# A minibinder against an Aeromicrobium DUF4469 domain-containing protein

The surface covered by the starting binder was a largely helical, hydrophobic stretch near the N terminus of the target, a DUF4469 domain-containing protein from Aeromicrobium. The binder had 91 residues arranged in four helices. All structures, and the effect of every edit, were computed rather than measured.

Target sequence: MSSSPLSRFLRGLAKSPIIGNLFSGRGLSVSAPDIVVPDSDVEVTVTGVPSGEVCVIAIGTLVTQTLTAPAAGPVTATLKLAALVAPGEYEIKATLPASGRSATRKIAVVRNQQTYTKQK

Starting binder, which served as the first lead: SEREKLYRRMFRTKKRIVRYNRIIIRALKNGDKDLEKIKRNLRELAKLVEELVGLQKDFISEKDKKKAKNFKKLVKNLSDKELKKLMKEFQ

This is the structural model for those sequences.
């Protein structure tokens, strides 16, 4: 007897892409500015990385930095955006290679001296 | 900040969805007799799922958006007969 669409949805919901893996980024949080300009330094903070664990922080394919979590406090990184970075939406991703855990957030790169688009 | 408000709302909504899903599955497995309560919880779950999809639309595939819409449709006018049939699938 085949499963109904309702049954399949309910059984799969907690692990579906709609939820995301509620625990895939368990304890990880990425903080950074929402809007940045090219030719600037982007401050990224990652909380929840166990002391001594390697954390890889990337903005799309633009820049990547690898850090080791300190004994206390969050992982902080300053990622430099090149002057020729195209405006657009990018994804900041923090990855812990040892465990495979990751967390992401969106960031917008806008042209220098642009009028910002407000979504409020 | 607006970013913090969005993340807080997304996180809260995800937790509520998981809680309602657990409550509903338990009720279906146990054969709970209060069918109207199960229907109300299903409708609330569908509402929460739709809200979460709206908050995350850029991160959710069109396939998964369609699944959420279909779930809402199936739950909207779920009859007692259909619900009893669903319960048998969980028992």
């Amino acid at each position: 007897m085949s499963s109904s669409p309702l049954s399949r949805f309910l059984r799969g919901l907690a692990k579906s892409p709609i939820i995301g893996n509620l625990f895939s980024g368990r304890g990880l949080s990425v903080s950074a500015p929402d809007i940045v300009v090219p030719d600037s330094d982007v401050e990224v903070t990652v909380t929840g990385v166990p002391s001594g664990e390697v954390c890889v922080i990337a903005i799309g394919t633009l820049v990547t930095q690898t850090l080791t979590a300190p004994a206390a406090g969050p992982v902080t990184a300053t990622l430099k955006l090149a002057a020729l970075v195209a405006p657009g939406e990018y994804e900041i991703k923090a990855t812990l290679p040892a465990s495979g855990r990751s967390a992401t957030r969106k960031i917008a790169v806008v042209r220098n001296q642009q009028t910002y688009t407000k979504q409020k | 900040s607006e970013r913090e408000k969005l993340y807080r709302r997304m996180f809260r909504t995800k937790k509520r969805i998981v809680r309602y899903n657990r409550i509903i599955i338990r009720a279906l497995k146990n054969g709970d007799k209060d069918l109207e309560k199960i229907k109300r919880n299903l409708r609330e779950l569908a509402k929460l799922v739709e809200e979460l999809v709206g908050l995350q639309k850029d991160f959710i595939s069109e396939k998964d958006k369609k699944k959420a819409k279909n779930f809402k449709k199936l739950v909207k006018n779920l009859s007692d007969k259909e619900l009893k049939k669903l319960m048998k699938e969980f028992q």

Binder Ile17, Leu45 and Val49 gathered around target Leu13, while binder Phe71 lay against target Leu6, Phe9 and Leu10. Among the polar contacts, binder Asn21 and Gln56 hydrogen-bonded to the target backbone at Leu10 and Ile18, respectively.

1. After the edits leucine 42 to phenylalanine, valine 75 to alanine and glutamate 89 to lysine, predicted binding deteriorated sharply. Binder Leu42 had rested on target Leu10, and binder Val75 had grazed target Leu6. In helix 4, binder Glu89 had hydrogen-bonded to target Ser4 and Ser7. A lysine side chain cannot accept such bonds, and phenylalanine may have crowded the site, but the mutant could not be placed reliably and the cause stayed uncertain. The starting design remained the current lead.

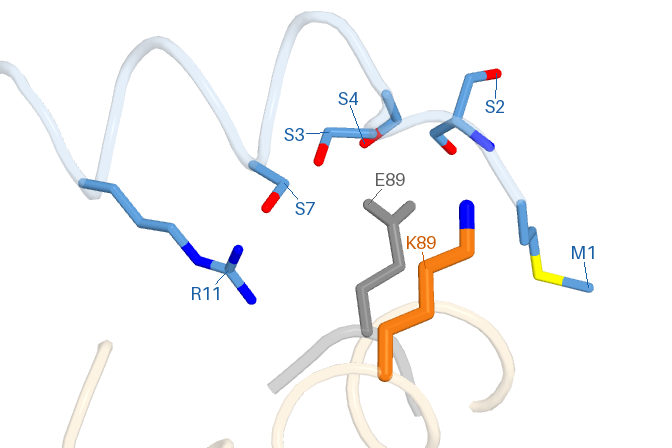
Glutamate 89 to lysine, overlaid on the earlier pose, with the old side chain gray, the new one orange and target residues, including Ser4, Ser7 and Arg11, blue. Only one of the repeated predictions is pictured each time, with dashes for its possible hydrogen bonds; a bond that most other predictions lack is treated as absent in the text.

2. The phenylalanine 59 to tyrosine mutant was compared with the current lead, and its predicted binding was judged about equivalent. Binder Phe59, in helix 2, had only brushed target Glu91. The pose shifted and the tyrosine found no lasting partner, so its added hydroxyl apparently had little to contribute. The edit was not kept.

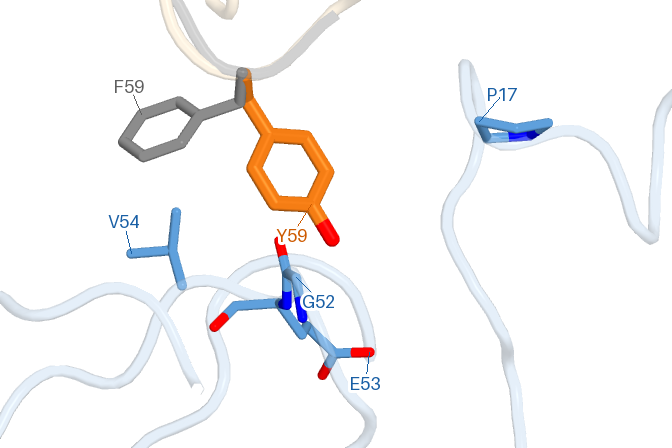
Phenylalanine 59 to tyrosine, with target Pro17, Gly52, Glu53 and Val54.

3. With phenylalanine 11 to tyrosine, predicted affinity stayed near that of the current lead. Binder Phe11, in helix 1, had made no consistent contact. In a shifted pose the tyrosine leaned on target Leu22, a nonpolar side chain that offers a hydroxyl no hydrogen bond. The starting design was retained.

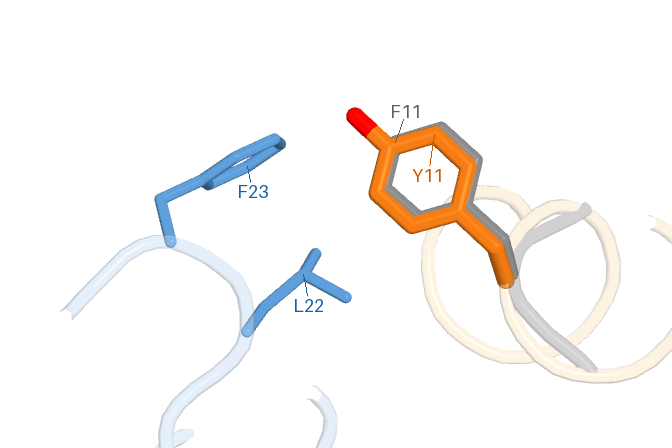
Phenylalanine 11 to tyrosine, with target Leu22 and Phe23.

4. The binder with glutamate 4 to isoleucine, lysine 14 to alanine and leucine 74 to methionine was a stronger predicted hit than the current lead. Binder Glu4 had lacked a stable partner, whereas Ile4, in a shifted pose, sat against target Val54, Pro97 and Ala98, a strand-and-loop patch suited to a nonpolar side chain. Binder Lys14 had bonded to the backbone of target Ile19, while the small Ala14 met target Phe23. Binder Met74 kept the leucine's contact with target Leu6 and added Pro5.

Binder Arg3, previously close to the like charge of target Arg105, now hydrogen-bonded to the backbone of target Gly52 and lay along Val54 and Thr68. Seating helix 1 on this second patch plausibly explained the gain, although no single edit could be credited. All three were carried forward.

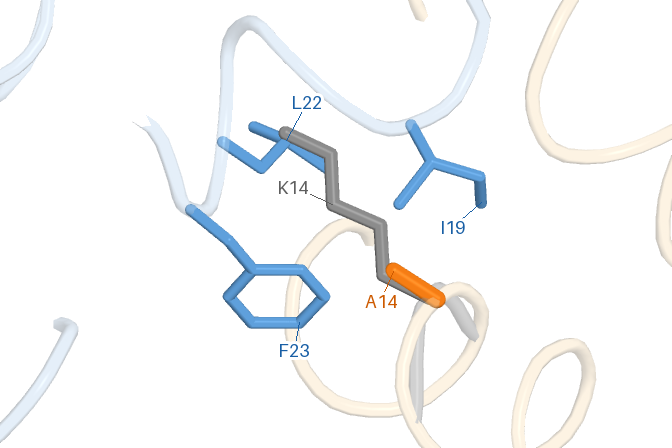
Lysine 14 to alanine, with target Ile19, Leu22 and Phe23.

5. Modelled binding after arginine 3 to isoleucine and phenylalanine 11 to lysine deteriorated. Binder Ile3 could not make the arginine's hydrogen bond to target Gly52 and only skimmed Pro97. Binder Phe11 had by now settled among target Leu22, Glu53, Ala98 and Ser99, but the lysine touched Phe23 instead. Binder Ile4 also lost its patch, suggesting that one or both edits had loosened the start of helix 1. Neither was kept.

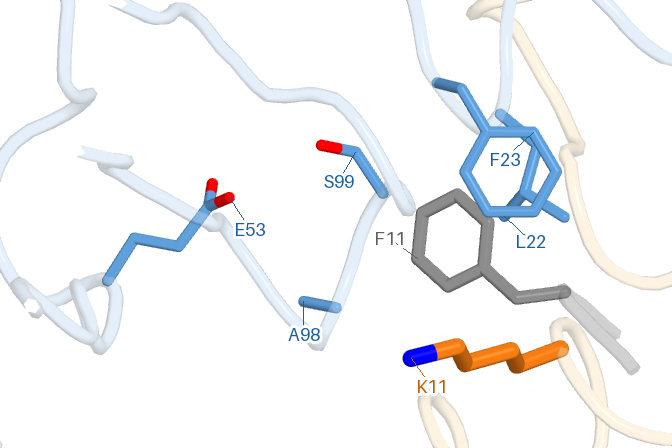
Phenylalanine 11 to lysine, with target Leu22, Phe23, Glu53, Ala98 and Ser99.

6. The mutant carrying arginine 3 to glutamate and leucine 28 to phenylalanine was judged worse than the current lead in computed binding. Binder Phe28 made fuller contact with target Leu10 than the leucine had, but binder Glu3 kept none of the arginine's contacts. Binder Ile4 left target Pro97 and Ala98, and binder Arg8 lost its hydrogen bond to the Pro97 backbone. These losses probably outweighed any benefit from the ring, and both edits were dropped.

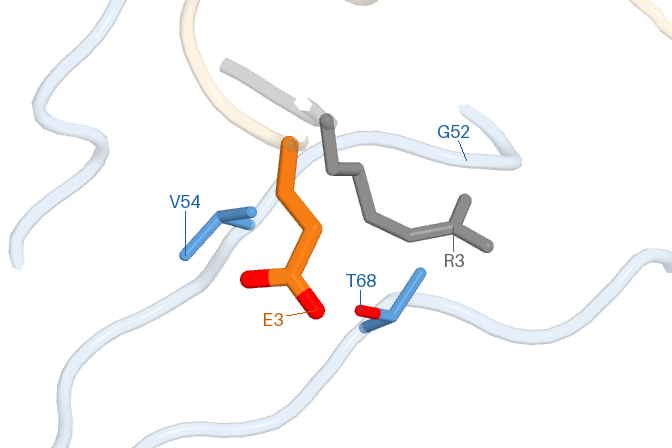
Arginine 3 to glutamate, with target Gly52, Val54 and Thr68.

7. With alanine 14 to isoleucine, isoleucine 60 to tryptophan and methionine 74 to isoleucine, predicted affinity diminished greatly. Binder Ala14 had faced target Phe23, binder Ile60 had reached from a loop to target Ile18, and binder Met74 had covered target Pro5 and Leu6. Added bulk or branching may have fitted these sites poorly, but there was no dependable pose to show it. The current lead stood.

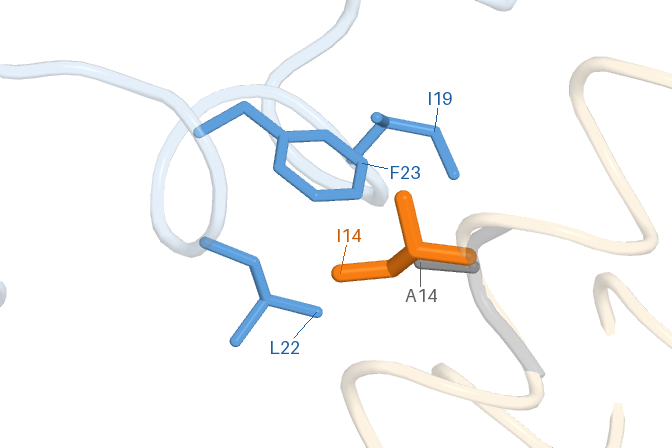
Alanine 14 to isoleucine, overlaid on the earlier pose, with target Ile19, Leu22 and Phe23.

8. The binder with valine 18 to arginine and aspartate 64 to tryptophan was modelled as a stronger hit than the current lead. Binder Val18 had scarcely reached target Ile19 and Phe23, whereas the longer arginine lay against both. In helix 3, binder Asp64 had touched only target Pro17, while the broad tryptophan ring spread across Phe9, Ser16, Pro17 and Ile18. Binder Gln56 also closed onto target Ile18. Covering more nonpolar surface probably helped, though the share of each edit was unclear. Both entered the lead.

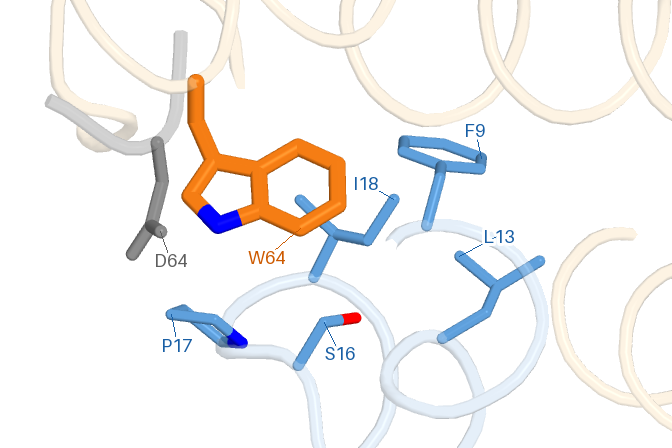
Aspartate 64 to tryptophan, with target Phe9, Leu13, Ser16, Pro17 and Ile18.

9. Predicted binding after phenylalanine 71 to methionine remained comparable. Binder Met71, in helix 3, held on to target Leu6 and Phe9 but lost Leu10. Meanwhile binder Val49 gained target Phe9, and binder Val75 gained target Leu6. Neighbouring side chains seemed able to compensate when a flexible hydrophobic residue replaced the ring. The current lead kept Phe71.

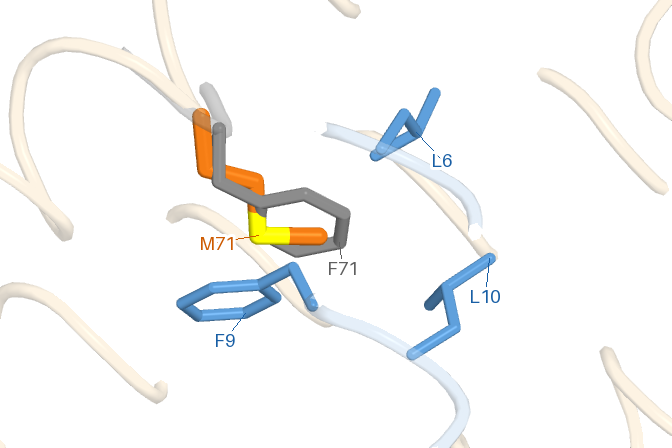
Phenylalanine 71 to methionine, with target Leu6, Phe9 and Leu10.

10. The tryptophan 64 to methionine mutant was set against the current lead, and its predicted binding was judged far worse. Binder Met64 retained target Pro17 and Ile18 but gave up Phe9 and Ser16. Far from the edit, binder Arg3 lost target Gly52, Val54 and Thr68. The large drop may therefore have reflected a change in how the whole binder sat, beyond the local loss of packing. Trp64 stayed.

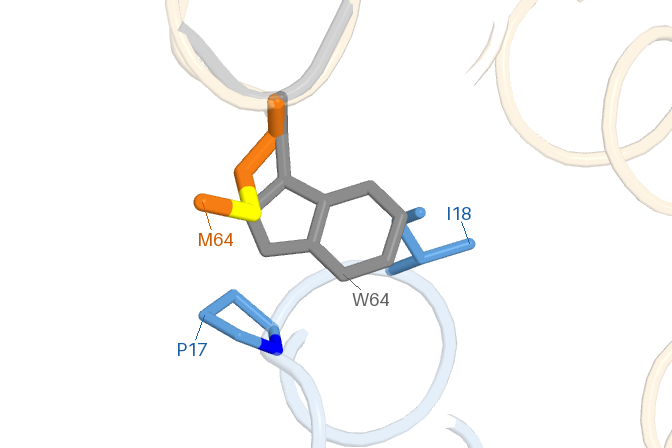
Tryptophan 64 to methionine, with target Pro17 and Ile18.

11. With arginine 19 to lysine and asparagine 21 to tyrosine, computed affinity fell far below that of the current lead. Binder position 19 had no persistent contact with either side chain. Binder Tyr21 preserved the asparagine's hydrogen bond to the backbone of target Leu10 and extended its packing from Leu13 to Leu10 and Ala14. However, the pose moved and binder Arg3 came off its patch. A large ring midway along helix 1 may have levered the helix out of place despite the extra local contact. Both edits were discarded.

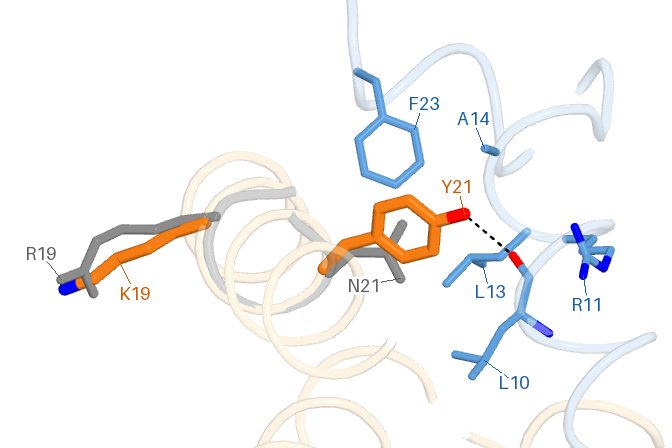
Asparagine 21 to tyrosine and arginine 19 to lysine, with target Leu10, Arg11, Leu13, Ala14 and Phe23.

12. The binder with phenylalanine 11 to tyrosine was a stronger predicted hit than the current lead. The ring stayed among target Leu22, Phe23, Glu53 and Ser99, lost touch with Ala98, and gained a hydrogen bond to Glu53. The same edit had made little difference in mutant 3, before helix 1 was seated on the second patch. The hydroxyl apparently became useful once the ring was held beside an acceptor. Tyr11 was carried forward.

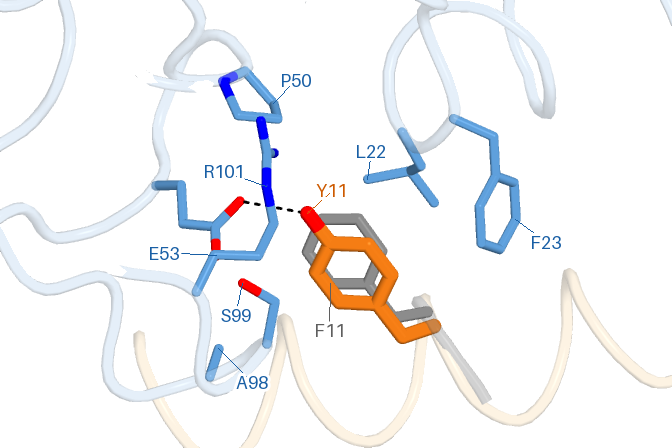
Phenylalanine 11 to tyrosine, with target residues including Leu22, Phe23, Glu53 and Ser99.

13. After arginine 18 to valine and tryptophan 64 to tyrosine, expected binding remained comparable. Binder Val18 kept target Ile19 but lost Phe23, and binder Tyr64 covered the same target residues as the tryptophan. Binder Val49 and Ile60 picked up target Ile18 and Pro17, respectively. In this setting a smaller aromatic ring seemed sufficient and the arginine dispensable. The current lead was unchanged.

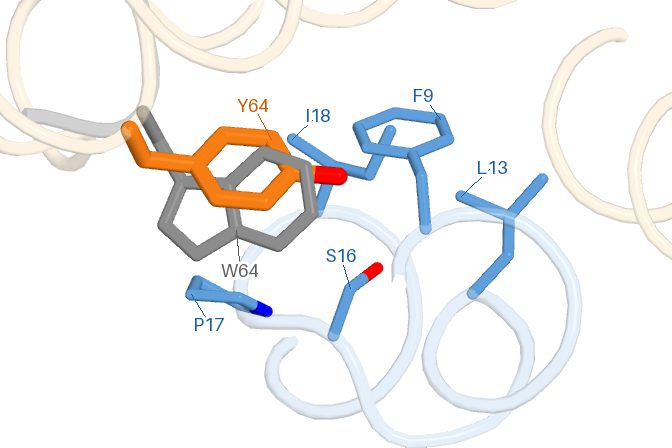
Tryptophan 64 to tyrosine, with target Phe9, Leu13, Ser16, Pro17 and Ile18.

14. The mutant with isoleucine 4 to glutamate and glutamine 56 to methionine was judged far worse in modelled binding. Binder Glu4 made none of the isoleucine's contacts with target Val54, Pro97 and Ala98, consistent with the cost of burying a charge on a nonpolar surface, and binder Arg3 lost its hold too. In helix 2, binder Met56 still touched target Ile18 but lacked the amide that had bonded to its backbone. Either edit could have contributed, and neither was kept.

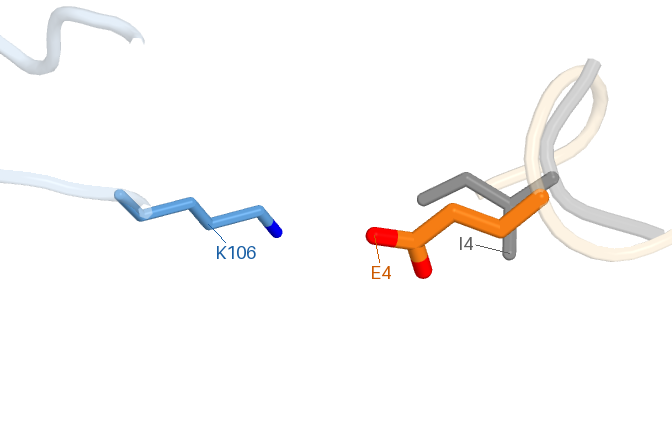
Isoleucine 4 to glutamate, with target Lys106.

15. With arginine 8 to glutamate, asparagine 21 to aspartate and leucine 52 to serine, predicted affinity diminished steeply. Binder Glu8 and Asp21 lost the hydrogen bonds to the target backbone at Pro97 and Leu10, respectively, presumably because carboxylates cannot donate to a carbonyl. Binder Ser52 traded packing against target Ile18 for a bond to its backbone, and binder Arg3 again lost its contacts. The effects could not be separated, and the current lead stood.

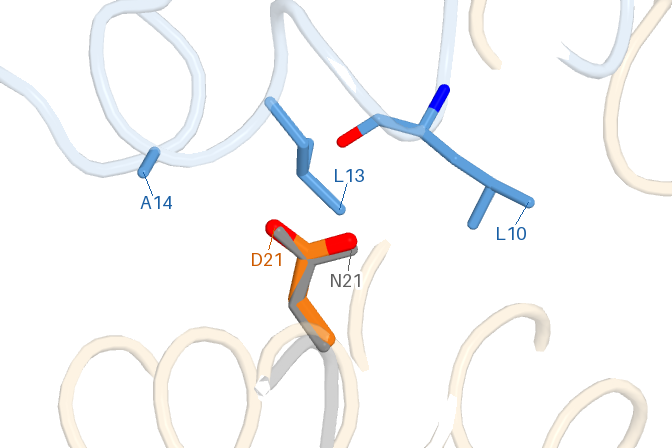
Asparagine 21 to aspartate, with target Leu10, Leu13 and Ala14.

16. The binder with arginine 3 to methionine, arginine 18 to isoleucine and phenylalanine 71 to leucine was a far weaker predicted hit. Binder Met3 only grazed target Gly52 and Val54, with no hydrogen bond, while binder Ile18 preserved the contacts with target Ile19 and Phe23. Binder Leu71 kept target Phe9 but lost Leu6 and Leu10, and binder Met74 and Glu89 lost packing against target Pro5 and Ser7, respectively. Both ends of the interface appeared to loosen, and the edits were dropped.

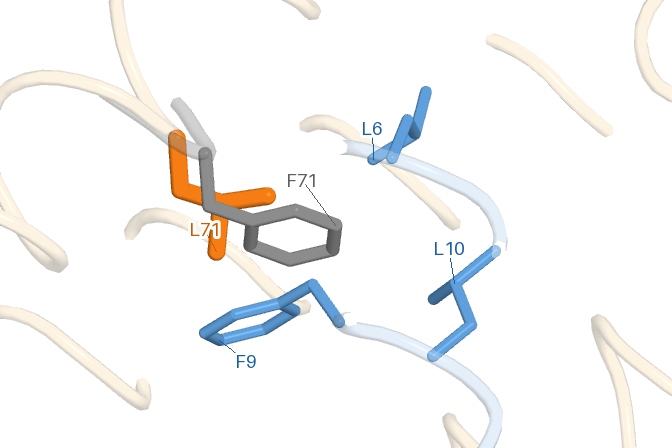
Phenylalanine 71 to leucine, with target Leu6, Phe9 and Leu10.

17. Computed binding after tryptophan 64 to glutamate remained comparable. Binder Glu64 touched only target Pro17, and binder Gln56 lost its packing against target Ile18. In possible compensation, binder Ala14 and Leu52 gained target Ile19, and binder Val49 gained target Ile18. The local contacts did not explain why glutamate was tolerated when methionine had cost so much. Binder Tyr11, absent from mutant 10, may have steadied the pose, but this was not tested. The edit was not adopted.

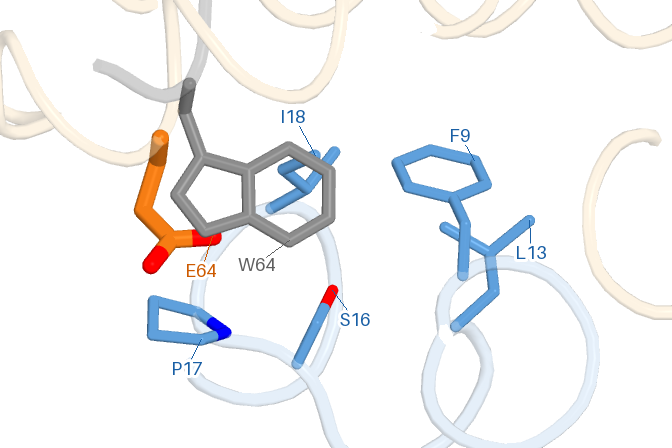
Tryptophan 64 to glutamate, with target Phe9, Leu13, Ser16, Pro17 and Ile18.

The best design overall was mutant 12, which differed from the start by Ile4, Tyr11, Ala14, Arg18, Trp64 and Met74. It was predicted to bind far better than the starting binder, and its interface was modelled with confidence.

Final sequence: SERIKLYRRMYRTAKRIRRYNRIIIRALKNGDKDLEKIKRNLRELAKLVEELVGLQKDFISEKWKKKAKNFKKMVKNLSDKELKKLMKEFQ

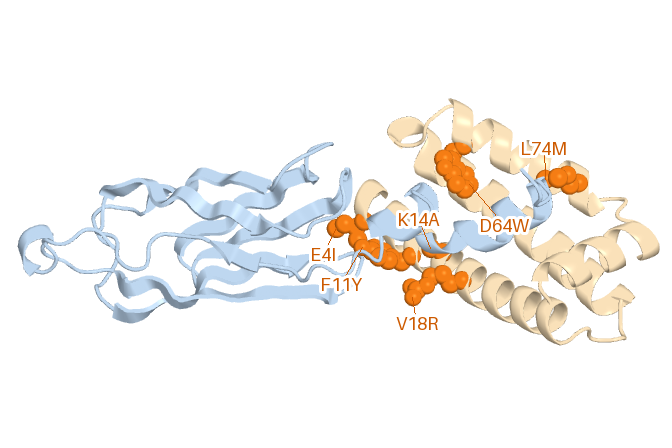
The whole final complex, with the target pale blue, the binder pale orange and the side chains that differ from the start shown as orange spheres.

The predictions favoured a binder that held two target surfaces at once. On the helical stretch, that meant hydrophobic side chains at binder positions 17, 42, 45, 49, 52, 71 and 74, with phenylalanine or methionine serving at 71. Hydrogen bonds came from the amides of binder Asn21 and Gln56 and from Glu89. An aromatic residue at binder position 64 gave broad coverage, though it was not required in the best design. Around the strand-and-loop patch, the favoured binder had arginines at 3 and 8 to bond to the target backbone, a nonpolar residue at 4, and tyrosine at 11 to reach target Glu53, with a small residue at 14 beside target Phe23.

The predictions went against methionine at binder position 64 in the one setting tried. They also disfavoured mutants that replaced Arg3, put acidic residues at 4, 8 or 21, placed bulky ones at 14 or 21, or reversed the charge at 89, although that evidence came from combined edits. Added local contact was generally not favoured when it came at the cost of helix 1's hold on target Gly52, Val54 and Thr68.